A threonine in one of the target's loops gathers a cluster of binder residues around it. The target is a TolC family protein from Rhodocytophaga, possibly a single domain, and the binder is a nanobody. All structures and outcomes here are model predictions, untested by experiment.

Target sequence: MPPSLKSFINSCLFLCLFIVQACTSDVEETQVLEAAQAYARQNSDIAVNIQAESILEDYARVKVTPKNPGEADEALMYLKKVKGRWEGISLGTGFSPEDYEKLGIPEKIR

Starting nanobody: QVQLVESGGGSVQAGGSLRLSCAASGYTDGIRAMGWFRQAPGKEREGVAALNSGGNPFYYADSVKGRFTVSLDNAKNTVYLQMNSLKPEDTALYYCAAGKRKTLLRLRVSDMDYWGQGTQVTVSA

The two are predicted to dock like this:
């Protein structure tokens, strides 16, 4: 096999792996944000912005801020992946240690 | 149509703990939120902690985060406020409240429809 062809094949494989990893990350974050928007609408009448902060295995944390300043406090939302789908499990301005334990939220994303 | 009765208030030294209870009775259909407010002398009534009808906390005031825990016992229709590491600044009349509105990112007096009579908490230095 000529060296130029081997180099081209290796570069193509590396690029394809990099693209797949980037697309997978974008897709999962998009799914988290879509679930977060749905959960916010179900649980509050306040218009919000949602920013993904952390995704760890089957759990995610997003930051929730009111679109109109002063309408509400900033809040955190936690989501869990259940049967392949992201679902909101809590939304609040704070959580106690007992709340985290009850929800099963991993320490790394608290 | 809903009656709320608080209990568990009292006097305690700083660093101590108290547990407030709020027993709900009557027709609770349509209640979306239950929680605690407090009013110190000369101050406006402020939200402390609240949970939704599923028993999930959605609000804690900055001044109580990490020290207070709100919880629900569905079998007793009772909401609790566990207050740990109490400070003199926590001295207030504590009210239980319930509301029918979907307001889970805030806790305002105007969002609540039913109120208890209040229970006094006094924290001495």
């Amino acid at each position: 096999m000529p060296p130029s062809l081997k180099s081209f094949i290796n570069s193509c494989l590396f690029l394809c792996l990099f693209i797949v990893q980037a697309c997978t990350s974008d897709v999962e974050e998009t799914q988290v944000l879509e679930a977060a928007q749905a959960y916010a609408r179900q649980n509050s009448d306040i218009a919000v912005n949602i920013q993904a902060e952390s995704i760890l295995e089957d759990y995610a944390r997003v930051k929730v801020t009111p679109k109109n300043p002063g309408e509400a406090d900033e809040a955190l939302m936690y989501l869990k992946k259940v049967k392949g789908r992201w679902e909101g499990i809590s939304l609040g301005t704070g959580f106690s240690p007992e709340d985290y334990e009850k929800l099963g939220i991993p320490e790394k994303i608290r | 149509q809903v009656q709320l009765v608080e209990s568990g208030g009292g006097s305690v030294q700083a660093g101590g703990s108290l547990r407030l209870s709020c027993a709900a009775s009557g027709y609770t259909d349509g209640i979306r939120a239950m929680g605690w407010f407090r009013q110190a002398p000369g101050k406006e009534r402020e939200g402390v902690a609240a949970l939704n009808s599923g028993g999930n906390p959605f609000y804690y005031a900055d001044s109580v985060k990490g020290r207070f825990t709100v919880s629900l016992d569905n079998a007793k229709n009772t909401v609790y406020l566990q207050m740990n590491s109490l400070k003199p600044e926590d001295t207030a009349l504590y009210y239980c409240a319930a509301g029918k509105r979907k307001t889970l990112l805030r806790l305002r007096v105007s969002d609540m429809d039913y109120w208890g009579q209040g229970t006094q908490v006094t924290v001495s230095a």

Numbering is sequential along each chain and follows no antibody scheme. The threonine is target Thr93, met by the nanobody's CDR2 loop and framework, while CDR3 lies against target Asn43 to Ile46, Ala72 and Leu91. Each design makes swaps in the incumbent, the best nanobody so far, and is compared with it. Residues not marked as the target's are the binder's.

## Design 1

Tyr59 in CDR2 touches target Thr93; in CDR3, Leu104 touches target Asn43, and Leu105 target Ser44, Ile46 and Leu91. What does Y59P/L104I/L105H do?

Result: Predicted affinity decreases sharply, and no reliable pose emerges. Proline may distort CDR2, or histidine may fit poorly among aliphatic neighbours.

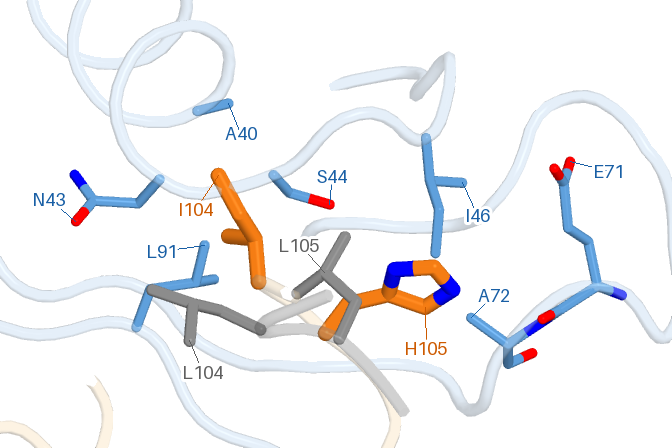
L105H/L104I overlaid on the earlier pose near target Ser44, Ile46 and Leu91, with old side chains gray, new ones orange and target residues blue. Throughout, dashed lines are the polar contacts of just the one model drawn; the text follows the consensus of the predictions, so the two can differ.

## Design 2

Lys102 in CDR3 forms a salt bridge with target Asp45, and Tyr59 meets target Thr93. How does Y59K/K102Y fare?

Result: The modelled interface deteriorates greatly, leaving the pose uncertain. Tyrosine cannot supply the salt bridge, which may contribute.

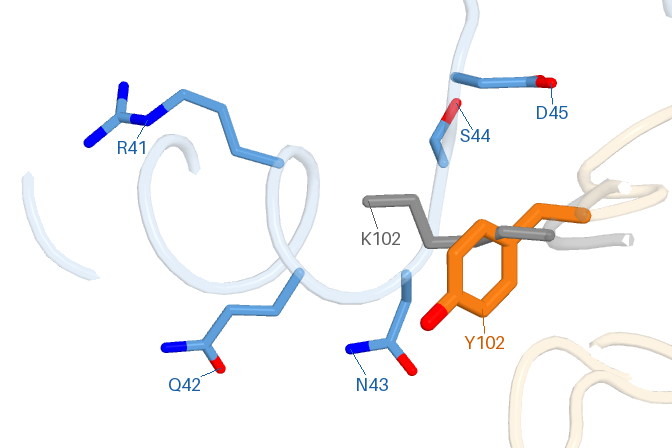
K102Y beside target Arg41 and Asp45.

## Design 3

Leu105 lies against target Leu91, and Arg106 in CDR3 against target Ile46 and Ala72. What follows from L105M/R106S?

Result: The design is predicted to bind far more weakly. Without a dependable pose, one can only suspect that serine is too short to replace arginine.

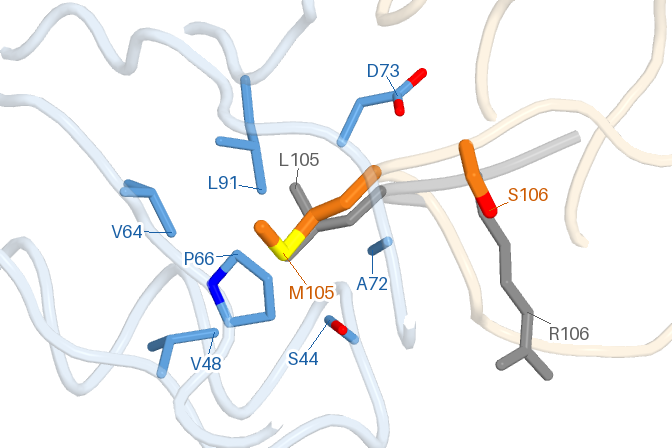
L105M/R106S near target Ser44, Ala72 and Leu91.

## Design 4

Pro57 in CDR2 touches target Asp99, Tyr59 target Thr93, and Leu105 target Ser44, Ile46 and Leu91. What about P57W/Y59A/L105I?

Result: Predicted affinity increases greatly, making this the incumbent. Trp57 hydrogen-bonds to target Tyr39 and covers target Leu91, Ala59 only grazes target Thr93, and Ile105 pairs backbones with target Asp73. Neighbouring Asn56 gains bonds to target Tyr39, Ser90 and Leu91. Removing proline plausibly lets CDR2 align with the target strand, though no swap is isolated.

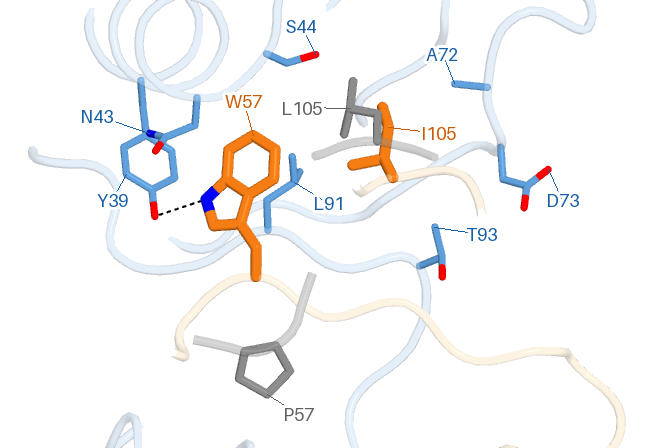
L105I/P57W near target Tyr39, Asp73 and Leu91.

## Design 5

Asn56 bonds to target Tyr39 and the backbone of target Ile89. In CDR3, Arg101 pairs with target Asp45 and Thr103 touches target Ile46. How does N56R/R101Y/T103Y compare?

Result: The swaps are predicted to be very damaging. Arg56 loses the bond to target Tyr39, and neither tyrosine finds a lasting partner, so both loops probably suffer.

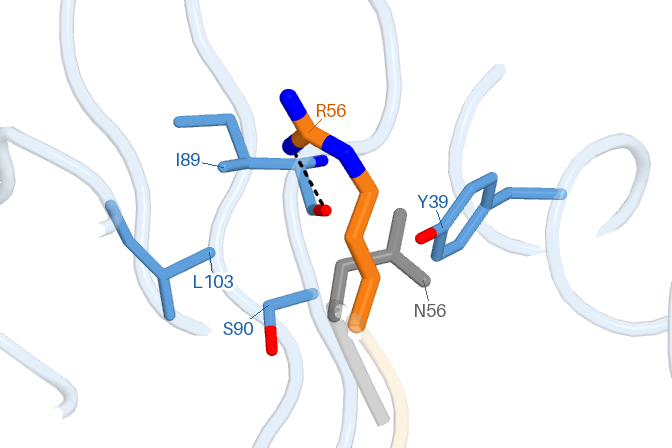
N56R beside target Tyr39 and Ile89.

## Design 6

Asn56 links target Tyr39 to the nearby strand, while Arg106 bonds to the backbone of target Glu71. What does N56G/R106M bring?

Result: Predicted affinity is much lower, with no trustworthy pose. Both swaps remove hydrogen-bonding side chains, a possible cause.

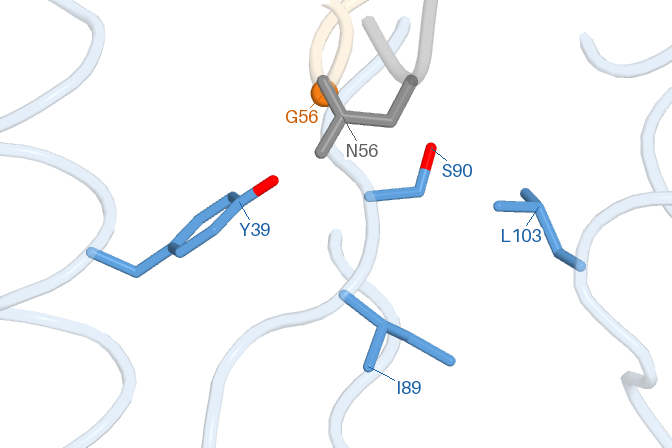
N56G beside target Tyr39 and Ile89.

## Design 7

Asn56 bonds to target Tyr39 and Ile89, Ala59 skims target Thr93, and Arg106 reaches target Ile46, Glu71 and Ala72. What is the effect of N56L/A59L/R106V?

Result: The modelled interface deteriorates markedly. Leu56 touches target Leu103 but drops both bonds, Leu59 adds little, and Val106 keeps only target Ala72. New hydrophobic contact apparently cannot repay the polar losses.

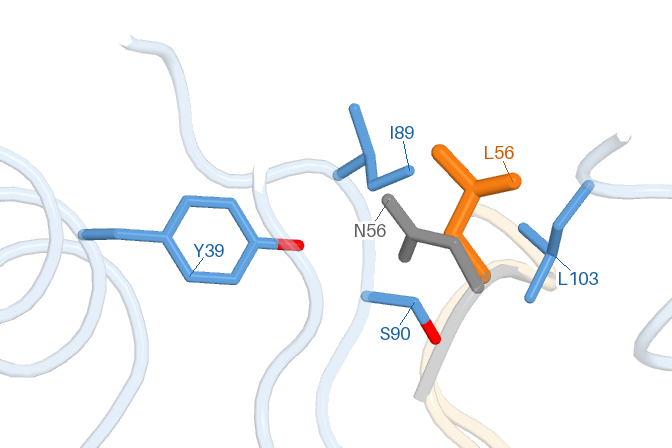
N56L near target Tyr39 and Leu103.

## Design 8

Arg101 bridges to target Asp45, and Thr103 rests on target Ile46. Where does R101K/T103L lead?

Result: Predicted affinity decreases. Lys101 keeps the charge but not the salt bridge, and binder Leu103 merely brushes target Asn43 and Ser44. Reach and shape seem to matter alongside charge.

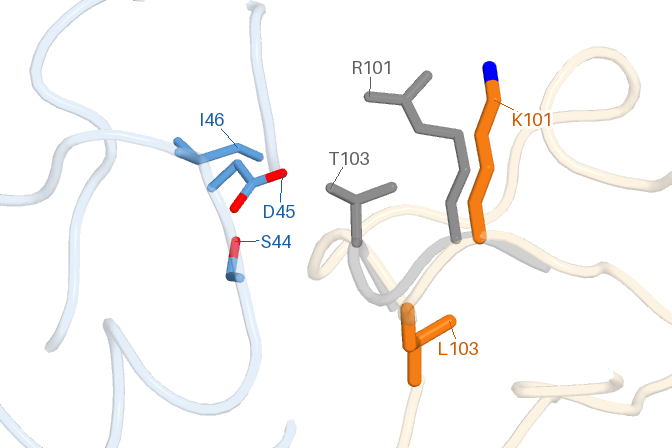
T103L/R101K beside target Asp45 and Ile46.

## Design 9

Asn56 bonds to target Tyr39 and Ile89, and Arg106 to target Glu71. How does N56V/R106K perform?

Result: It is predicted to bind much more weakly. Val56 keeps only its backbone's bonds, Lys106 touches target Glu71 without bonding, and Trp57 loses target Tyr39 too. Asn56 may help position its neighbour.

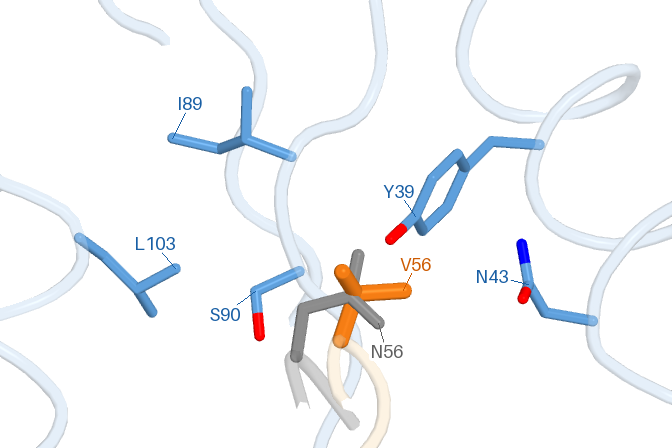
N56V beside target Tyr39 and Ser90.

## Design 10

Phe58 in CDR2 pairs backbones with target Leu91 and Thr93 and rests against target Phe95; Thr103 touches target Ile46. What comes of F58N/T103R?

Result: A large fall in predicted affinity accompanies an unresolved pose. Losing the contact between aromatic rings is one candidate explanation.

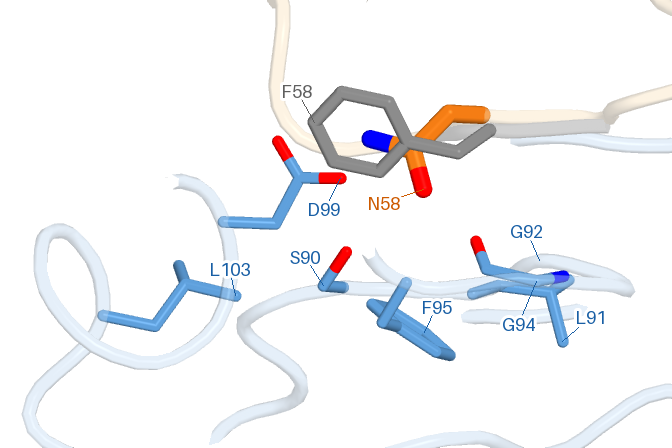
F58N near target Phe95 and Asp99.

## Design 11

Trp57 bonds to target Tyr39, Phe58 contacts target Phe95, and Arg108 in CDR3 bonds to the backbone of target Gly70 and Glu71. What does W57I/F58T/R108S do?

Result: The combination is predicted to be highly damaging. Ile57 cannot hydrogen-bond to target Tyr39, Thr58 leaves target Phe95, and Ser108 disengages. Backbone pairing at 58 survives, suggesting that it is insufficient alone.

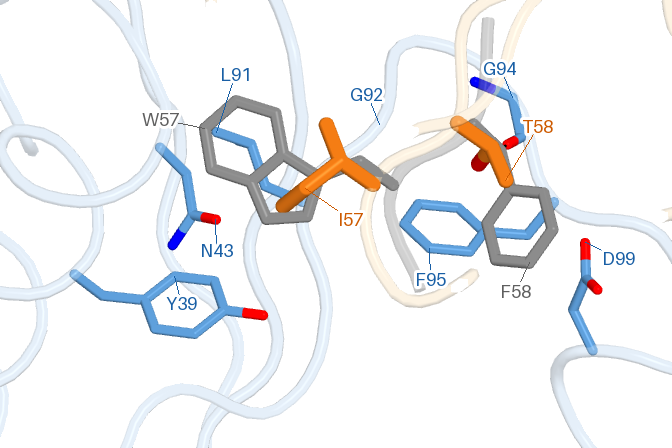
F58T/W57I near target Tyr39 and Phe95.

## Design 12

Trp57 covers target Tyr39 and Leu91, while Ile105 touches target Ala72, Ala75 and Leu91. How does W57P/I105V compare?

Result: Predicted affinity is far lower, and the pose is in doubt. The returning proline may obstruct strand pairing, although the smaller valine could contribute.

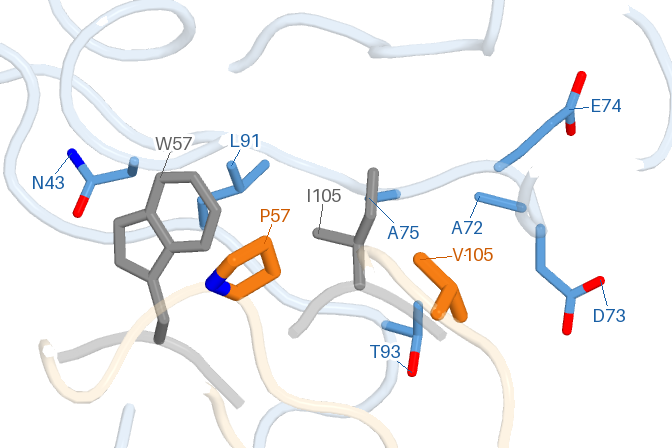
I105V/W57P near target Ala75 and Leu91.

## Design 13

Ile105 lies against target Ala75 and Leu91, and Arg108 holds target Gly70 and Glu71. What follows from I105Q/R108H?

Result: The modelled interface deteriorates. Gln105 gains a hydrogen bond to target Ser44, but His108 has no stable contact and Trp57 loses target Tyr39. Those losses may outweigh the gain.

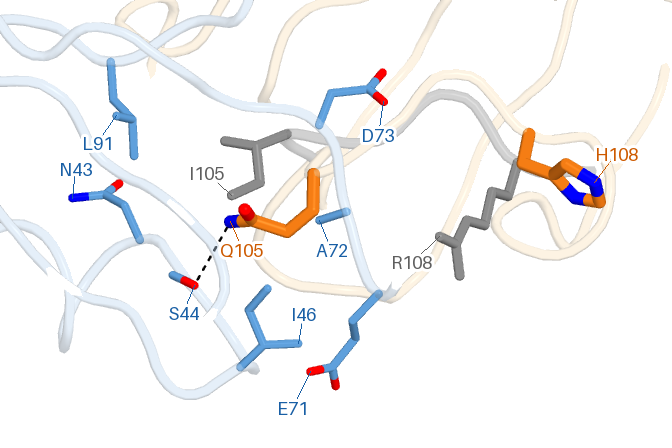
I105Q/R108H near target Ser44 and Glu71.

## Design 14

Ala59 hardly reaches target Thr93, and Ile105 contacts target Ala72, Ala75 and Leu91. What about A59Y/I105L?

Result: This design is predicted to bind more tightly and becomes the incumbent. Tyr59 meets target Thr93 and hydrogen-bonds to target Asp73, while Leu105 sits against target Ile46 and Leu91. Both swaps restore starting residues, pointing to Trp57 as the source of design 4's gain.

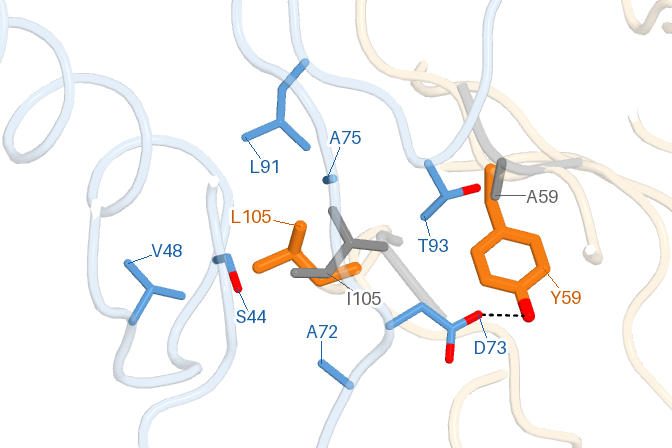
I105L/A59Y near target Asp73, Leu91 and Thr93.

## Design 15

Asn56 bonds to target Tyr39, Phe58 touches target Phe95, and Lys102 bonds to the backbone of target Gln42. How does N56W/F58N/K102T fare?

Result: Predicted affinity decreases steeply. Trp56 rests on target Tyr39 without bonding and seems to displace Trp57 from it. Asn58 leaves target Phe95, and Thr102 scarcely reaches the target.

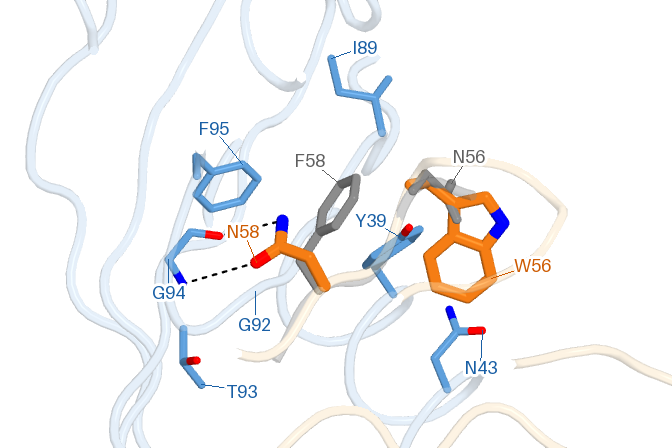
F58N/N56W near target Tyr39 and Phe95.

## Design 16

Trp57 and Leu105 both contact target Leu91, and Phe58 contacts target Phe95. What does W57K/F58R/L105K bring?

Result: The modelled interface deteriorates severely, with no credible pose. Burying positive charges against these hydrophobic residues is probably costly.

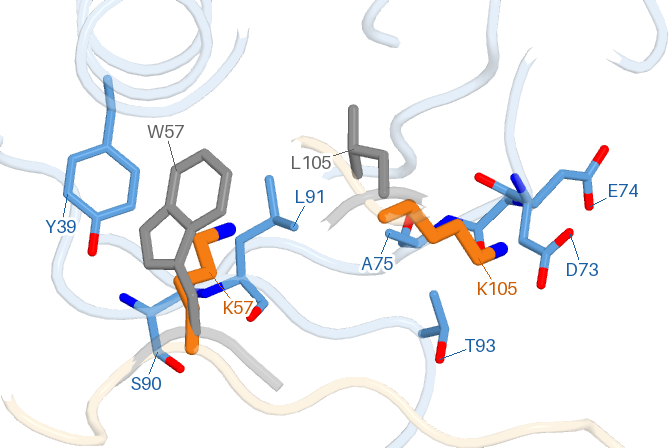
L105K/W57K overlaid on the earlier pose near target Tyr39 and Leu91.

## Design 17

Leu105 touches target Ile46 and Leu91, and Arg106 target Ile46 and Ala72. Where does L105V/R106L lead?

Result: Predicted affinity is lower. Both new side chains rest only on target Ala72, apparently too short to cover target Ile46.

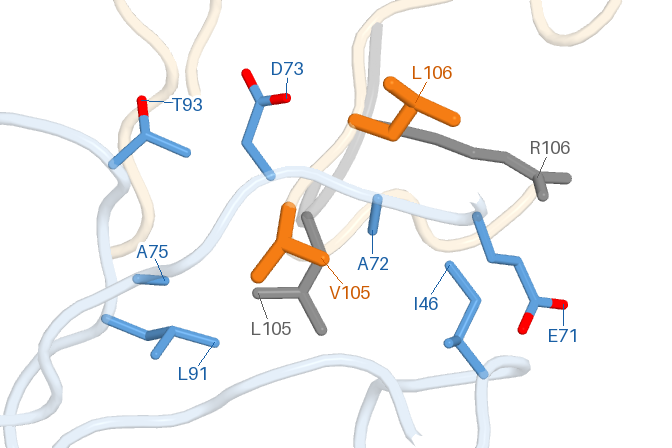
L105V/R106L near target Ile46, Ala72 and Leu91.

## Design 18

Asn56 bonds to target Tyr39 and Ile89, and Tyr59 to target Asp73. What is the effect of N56H/Y59I?

Result: The pair is predicted to be strongly damaging. His56 retains only its backbone bond to target Ser90, and Ile59 just grazes target Thr93. Polarity alone seems unable to reproduce asparagine's geometry.

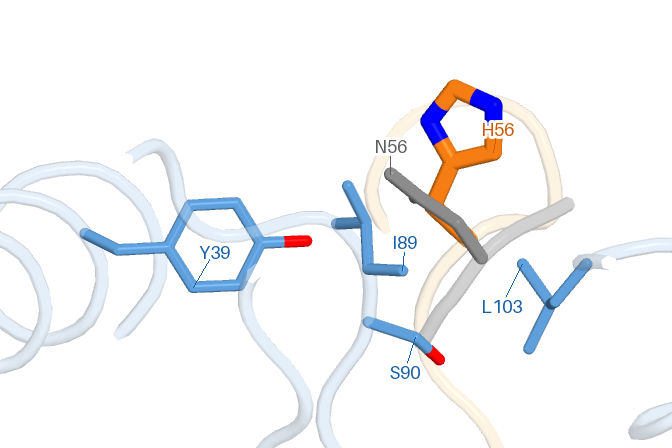
N56H beside target Tyr39 and Ser90.

## Design 19

Trp57 bonds to target Tyr39 and covers target Asn43 and Leu91; Leu105 touches target Ile46 and Leu91. How does W57N/L105Q perform?

Result: Predicted affinity increases, giving a new incumbent. Asn57 hydrogen-bonds to target Tyr39, Asn43 and the Leu91 backbone. Gln105 keeps leucine's contacts and adds a bond to target Ser44, though Asn56 loses its pairing with target Leu91. Neutral amides seem to suit this partly polar surface, which suggests that His108 was the liability in design 13.

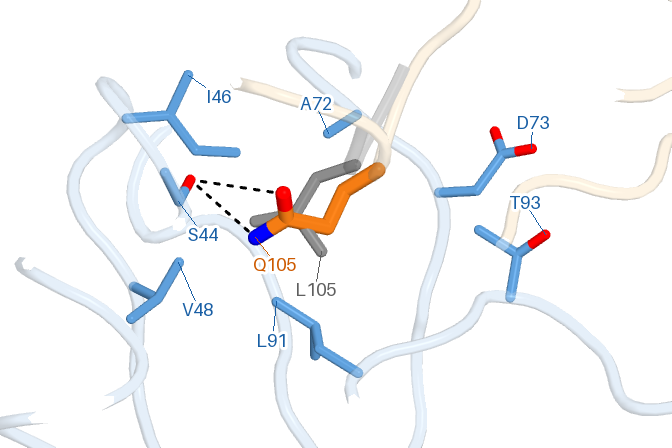
L105Q near target Ser44, Ile46 and Leu91.

## The resulting nanobody

Design 19 is the best overall. It differs from the start only by P57N/L105Q, has a confidently modelled interface and is predicted to bind far more tightly.

Final sequence: QVQLVESGGGSVQAGGSLRLSCAASGYTDGIRAMGWFRQAPGKEREGVAALNSGGNNFYYADSVKGRFTVSLDNAKNTVYLQMNSLKPEDTALYYCAAGKRKTLQRLRVSDMDYWGQGTQVTVSA

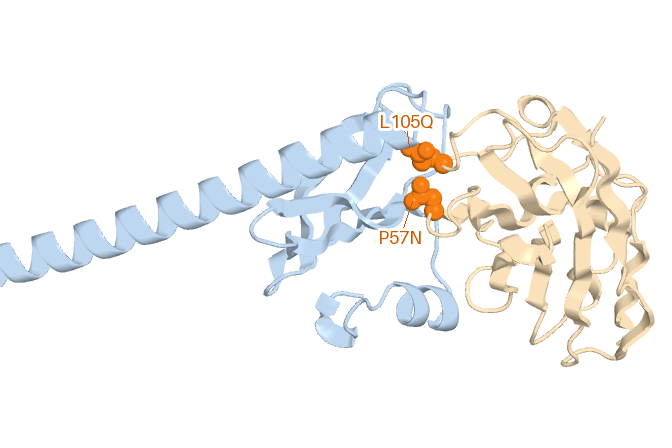
The final complex, with the target pale blue, the binder pale orange and side chains that differ from the start as orange spheres.

## What this target wants

The predictions favor a CDR2 laid along target Ile89 to Thr93. Asn56 and a hydrogen-bonding residue at 57, asparagine or tryptophan, engage target Tyr39, while Phe58 pairs with the target backbone and covers target Phe95. Tyr59 and framework Tyr60 and Lys65 gather around target Thr93.

In CDR3, they favor a neutral side chain at 105 long enough to reach target Leu91, ideally also bonding to target Ser44 as glutamine does. Small, polar Thr103 suits target Ile46, and long basic residues suit the acidic loops: Lys102 at target Asp45, and Arg106 and Arg108 at target Glu71.

Because swaps always came in groups, individual blame is uncertain. Still, the predictions argue against proline at 57, positive charge against target Leu91, and replacing Asn56, Phe58 or the basic residues of CDR3.